# Tuning a minibinder against a winged helix domain

The starting design was a 68-residue helical minibinder that rested its second and third helices, and the loop between them, against a winged helix DNA-binding domain-containing protein from Actinomycetes. All structures and binding effects described here were computed, and none was measured.

Target sequence: MSLGAAMGRLDDVVHSPVRFTIMAALSTVDDATYQVLKQELGISYALLSKHAAILEDHGYLKAHKSFLVKKPQTVFTLTPRGRKAFTRHVQALDEIRRGL

Starting binder: DNEKEEKSKRLIKIFEKLAKKASGELKEDFEVLVDLLRNDIFGPEEVLEIYEDLKEEYPEEFAKELNQ

The predicted pose of the binder on its target:
Amino acid sequence: MSLGAAMGRLDDVVHSPVRFTIMAALSTVDDATYQVLKQELGISYALLSKHAAILEDHGYLKAHKSFLVKKPQTVFTLTPRGRKAFTRHVQALDEIRRGL
Amino acid sequence: DNEKEEKSKRLIKIFEKLAKKASGELKEDFEVLVDLLRNDIFGPEEVLEIYEDLKEEYPEEFAKELNQ
């Protein structure tokens, strides 16, 4: 695969330090709360909210209620589209790195 | 339901006042709490949990600027 073809598979929505890391964190779990994501990234709630909204608007992330604990709480998940977009983006980065 | 909606409306007013007193990242975090309540993304109990987390994260600001 050429470097140009790999570059063309990068996703500008995923290609952000904050958004990439949100998606990476969610790719390893079924879901996470806002508080867990904030703690893992070490950023403000405002910055997390801004980037989570961008991912949600693009259809990569979704908020929904969880009732598996004593009280309902809002959790975030990667959509199937988001998981696929993340995997594709990581694969493109790997191909670029290897093709030095 | 009316009780949940009324609690959210009261919390929005409180957080709007706190946002006016605060500065920097904490101000923006209070604005996020208002947005989460207004857009019905989080309930009032969830927002209060975030508020308690903010008190732990910004202890000096709460003691100094937001004295309750």

On binder helix 2, Glu25, Asp29 and Val32 met the target stretch from Ser44 to Ser49. In the binder's loop, Ile41 made backbone hydrogen bonds to the target's strands, and Phe42 lay against them. Helix 3 ran from Glu46, beside those strands, past target Tyr45 to Glu57, which paired with target Lys38.

Each candidate was compared with the template, meaning the best design up to that point.

## Helix 2 and the acidic face of helix 3

According to the structural model, D29F sharply decreased binding to the target. Asp29, on binder helix 2, had leaned on target Tyr45 and hydrogen-bonded to the backbone of Tyr45 and Ala46. These residues begin a target helix, where exposed backbone NH groups typically welcome a carboxylate. Phenylalanine cannot accept those bonds, which may be why the candidate had no reliable docked position.

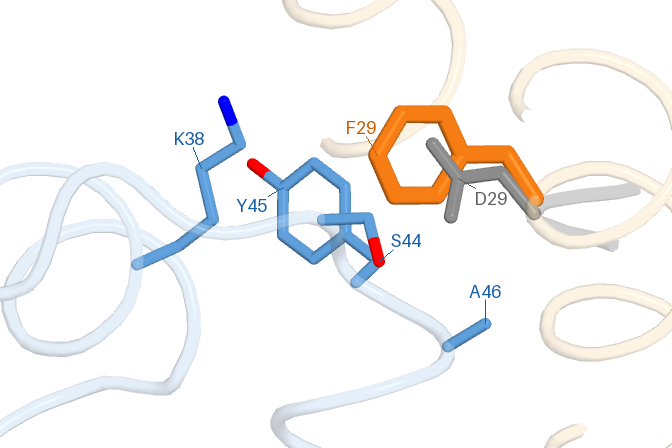
D29F overlaid on the template's pose, with the old side chain in gray, the new one in orange, and target Ser44, Tyr45 and Ala46 in blue. Each close-up shows one of several predicted models, with close polar atoms joined by dashes; the description keeps to bonds found in a majority of the models.

With E46Y, the binder likely ranked far below the template. Glu46, on helix 3, had formed a salt bridge with target Lys65, nestled against Gln73 and Thr74, and hydrogen-bonded to both the backbone and side chain of Thr74. A bulky, neutral tyrosine probably could not reproduce that arrangement, and the binder's placement became uncertain.

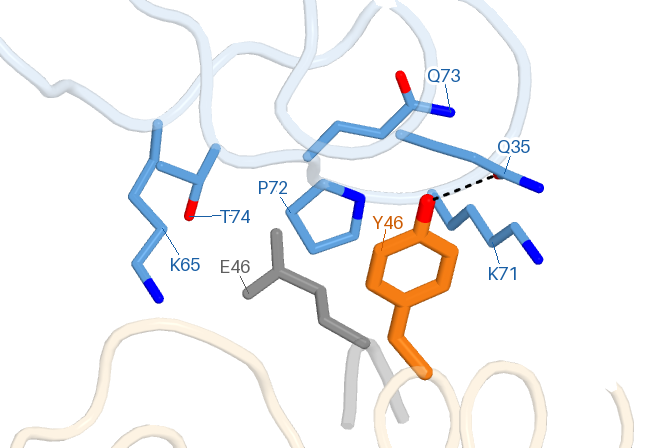
E46Y beside target Lys65, Gln73 and Thr74.

Predicted binding strength for the E28A variant seemed level with the template. Glu28, on helix 2, only grazed target Ala46, and alanine did the same. The acid apparently contributed little here, and the mutation was not kept.

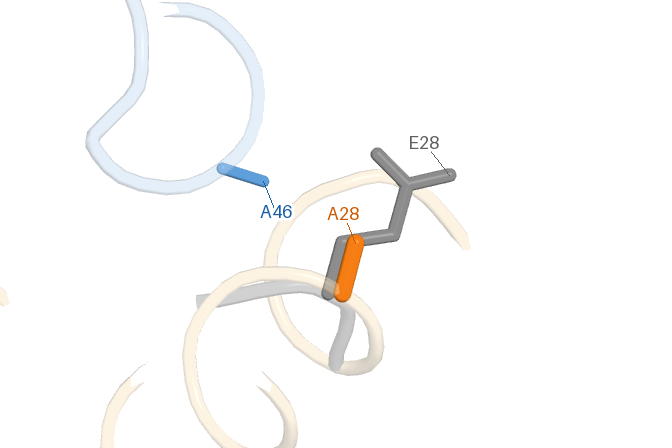
E28A beside target Ala46.

For the E46N variant, the modelled interface bound far worse. Asparagine can form hydrogen bonds, but it is shorter than glutamate and uncharged, so it may have been unable to engage target Thr74 and Lys65. No convincing complex emerged, suggesting that polarity alone was not enough.

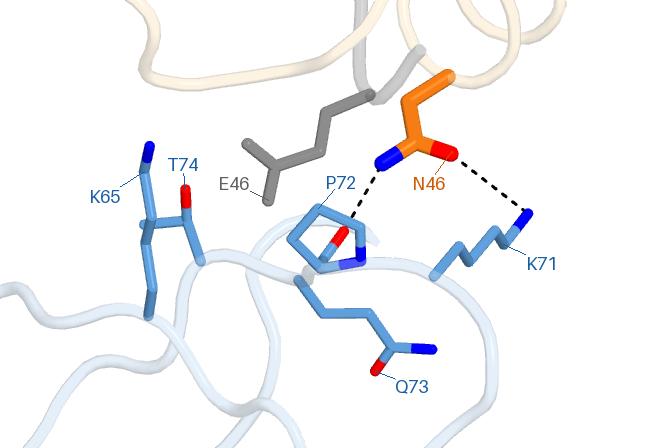
E46N with target Lys65, Gln73 and Thr74.

The predicted verdict on E46I was much weaker binding. Isoleucine offered nonpolar surface for packing against target Gln73 and Thr74, but nothing to replace the hydrogen bonds or charge of binder Glu46. That loss was the likely cause, although the complex was too uncertain to inspect.

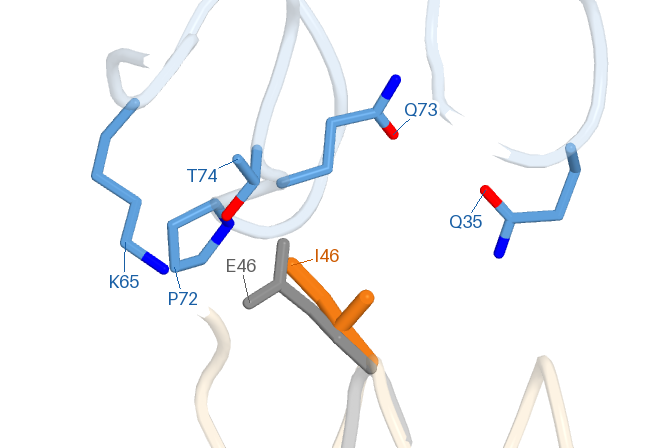
E46I overlaid on the template's pose near target Lys65, Gln73 and Thr74.

In the structural model, D53W greatly decreased binding. Asp53, farther along helix 3, had hydrogen-bonded to target Tyr45. Tryptophan removed that acceptor and may also have crowded the tyrosine, which binder Ile50 and Leu54 already flanked. Without a dependable pose, the two explanations could not be separated.

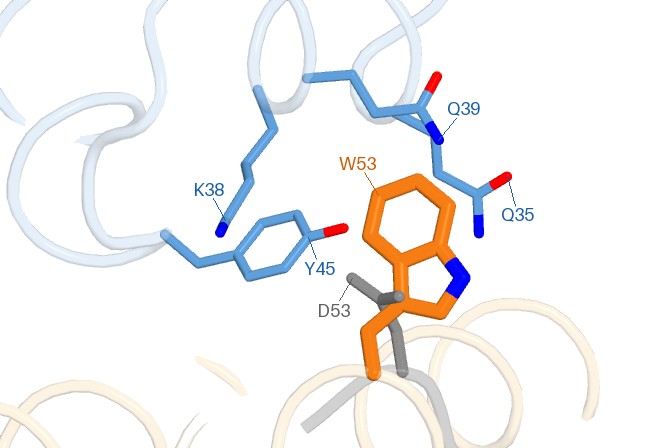
D53W among target Gln35, Lys38, Gln39 and Tyr45.

## The middle of helix 3, facing target Gln35 and Tyr45

With I50M, the binder was predicted to rank above the template. Ile50 had packed against target Gln35 and Tyr45, and methionine kept those contacts while also reaching Tyr34. Its longer, flexible, unbranched chain probably fitted better among the aromatic rings. Elsewhere, binder Asp29 gained packing against target Ser44, and binder Val32 against target Tyr45. This candidate became the template.

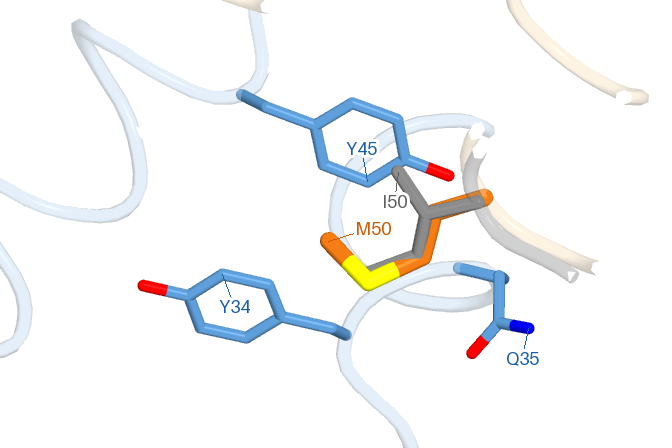
I50M with target Tyr34, Gln35 and Tyr45.

Computed binding strength for the M50R variant was far lower than for the new template. Arginine is also long and flexible, but it brought a positive charge to where Met50 had lain against target Tyr34, Gln35 and Tyr45. Burying that charge near target Lys38 was plausibly costly, and no trustworthy binding mode was found. Met50 stayed.

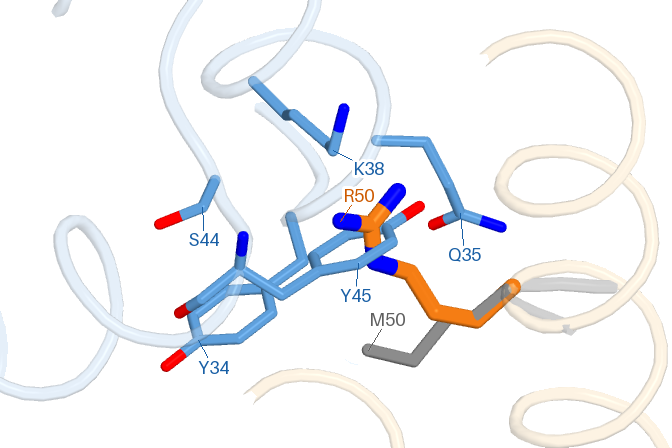
M50R overlaid on the template's pose near target Tyr34, Gln35, Lys38 and Tyr45.

## Helix 2 at the start of a target helix

For the D29L variant, the interface was expected to bind much worse. Leucine branches much as aspartate does, but it cannot hydrogen-bond to the backbone of target Tyr45 and Ala46. The binder could not be placed with any certainty, so similar shape seemed a poor substitute for the carboxylate.

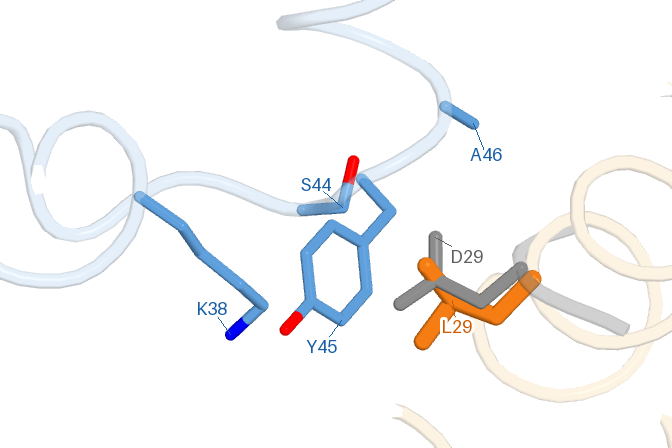
D29L overlaid on the template's pose near target Ser44, Tyr45 and Ala46.

The computed verdict on D29E was improved binding. Glutamate kept the packing against target Ser44 and Tyr45 and the hydrogen bonds to the backbone of Tyr45 and Ala46. Binder Phe42 also regained a contact with target Phe76 seen in the starting design. The unchanged contacts at position 29 did not explain the gain, though the extra methylene may have allowed a more relaxed geometry. D29E joined I50M in the template.

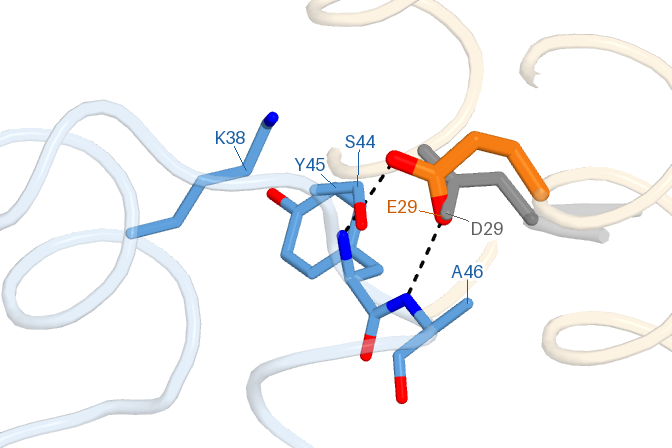
D29E with target Lys38, Ser44, Tyr45 and Ala46.

According to the model, E29F decreased binding steeply. As before, phenylalanine left the backbone of target Tyr45 and Ala46 without an acceptor at this position, and the docking became unreliable. Having Met50 in the binder evidently did not compensate.

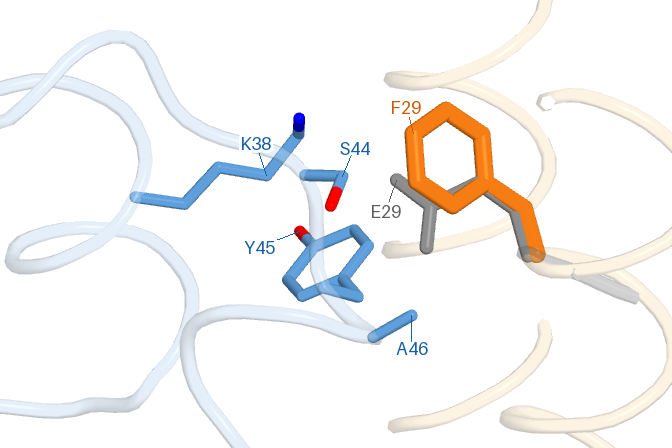
E29F overlaid on the template's pose near target Ser44, Tyr45 and Ala46.

## Glutamates across both helices

With E46A, the binder likely fell well below the template. Alanine removed the hydrogen bonds to target Thr74 and the salt bridge to Lys65, and no clear pose remained. Because so small a residue is unlikely to clash, the result pointed to the missing glutamate as the problem shared by the mutations at position 46.

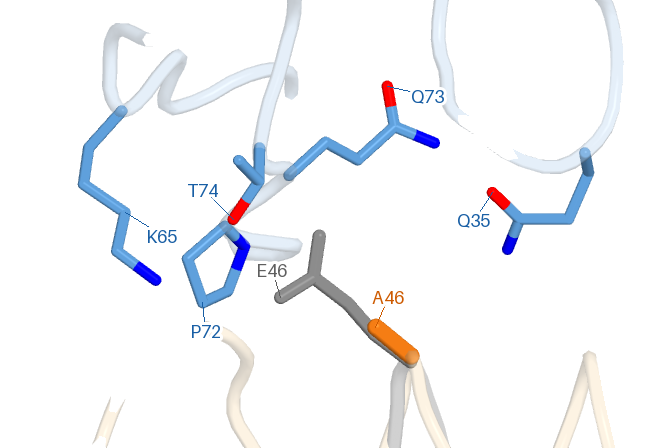
E46A overlaid on the template's pose near target Lys65, Gln73 and Thr74.

Modelled binding strength for the E28K variant seemed about the same as for the template. Lysine brushed target Ala46 just as lightly as glutamate had. Neither shortening this side chain nor reversing its charge mattered much, as would suit a position on the rim of the interface. The template kept Glu28.

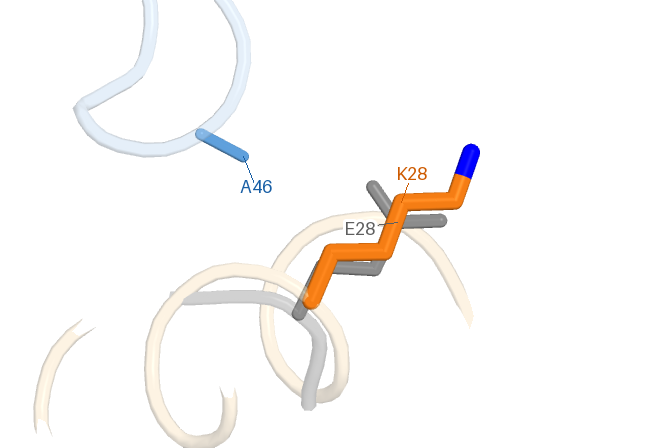
E28K beside target Ala46.

For the E57L variant, the predicted interface bound far worse. Glu57, on helix 3, had formed a salt bridge with target Lys38, whereas leucine made only glancing contact with that lysine. The charge pair therefore appeared important, and a nonpolar side chain found little to pack against in exchange.

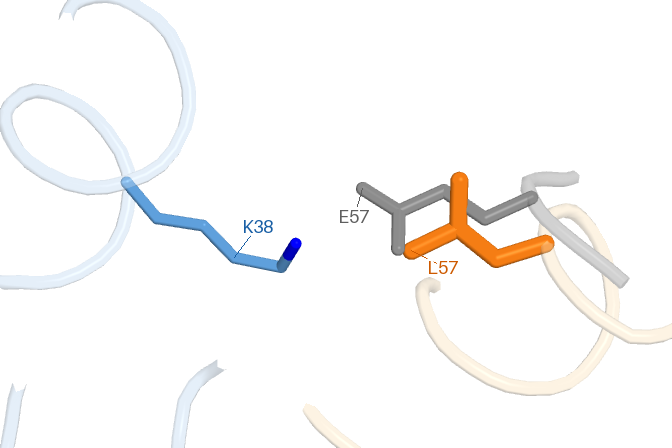
E57L beside target Lys38.

The modelled verdict on E29W was greatly worsened binding. Tryptophan's ring NH can donate a hydrogen bond, but the backbone of target Tyr45 and Ala46 presumably needed an acceptor such as binder Glu29. Like phenylalanine and leucine at this position, it gave no credible docked structure.

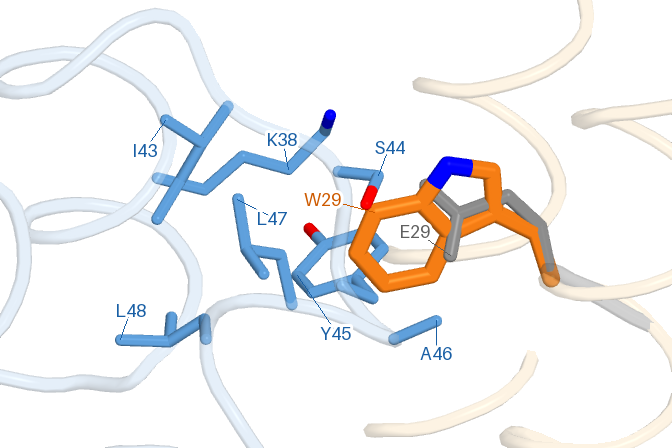
E29W overlaid on the template's pose near target Lys38, Ser44, Tyr45 and Ala46.

## The loop against the target's strands

According to the structural model, F42A increased binding to the target. Phe42, in the binder's loop, had packed against target Tyr34, Thr74 and Phe76, while alanine only skimmed Lys65 and Thr74. Binder Glu46 also lost its salt bridge to target Lys65. These losses did not account for an improvement. One possibility was that the large ring had hindered the seating of neighboring residues. The mutation was carried forward.

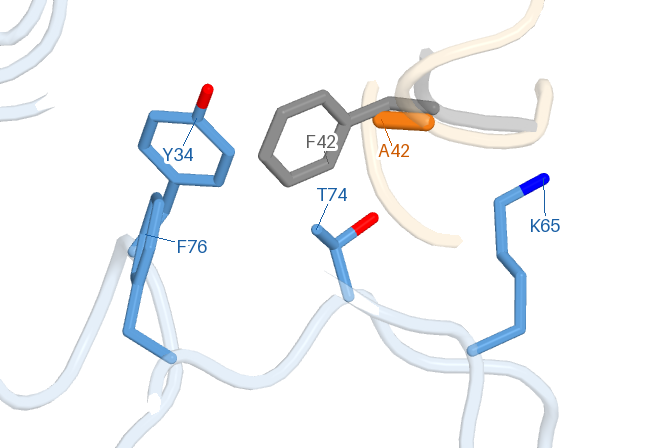
F42A with target Tyr34, Lys65, Thr74 and Phe76.

## The whole interface

The best design combined I50M, D29E and F42A, and its predicted binding ranked far above that of the start.

Final binder: DNEKEEKSKRLIKIFEKLAKKASGELKEEFEVLVDLLRNDIAGPEEVLEMYEDLKEEYPEEFAKELNQ

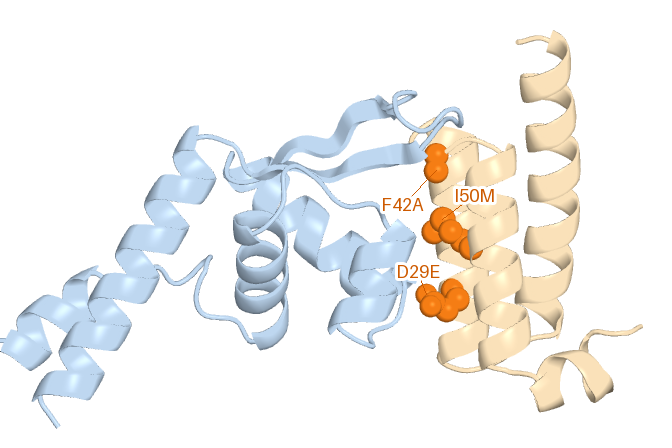
The final complex, with the target in pale blue, the binder in pale orange, and side chains that differ from the start as orange spheres.

The predictions favored a binder with acidic side chains around a modest nonpolar patch. Position 29 needed a carboxylate for the backbone of target Tyr45 and Ala46, preferably glutamate, which in the final design also paired with target Lys38. Binder Glu46 tolerated none of the replacements tried. Its hydrogen bonds to target Thr74 persisted after the Lys65 salt bridge was gone, so they were probably the more important part. Binder Asp53, finally bonded to target Gln35 and Tyr45, and binder Glu57, paired with target Lys38, also looked worth keeping, though each was tested against only one alternative.

Within the patch, the predictions favored methionine at binder position 50, against target Tyr34, Gln35 and Tyr45. They preferred alanine to phenylalanine at loop position 42 and were indifferent to the changes at position 28. The things to avoid were nonpolar or aromatic replacements for the acids at 29, 46, 53 and 57, a shorter neutral amide at 46, and arginine at 50.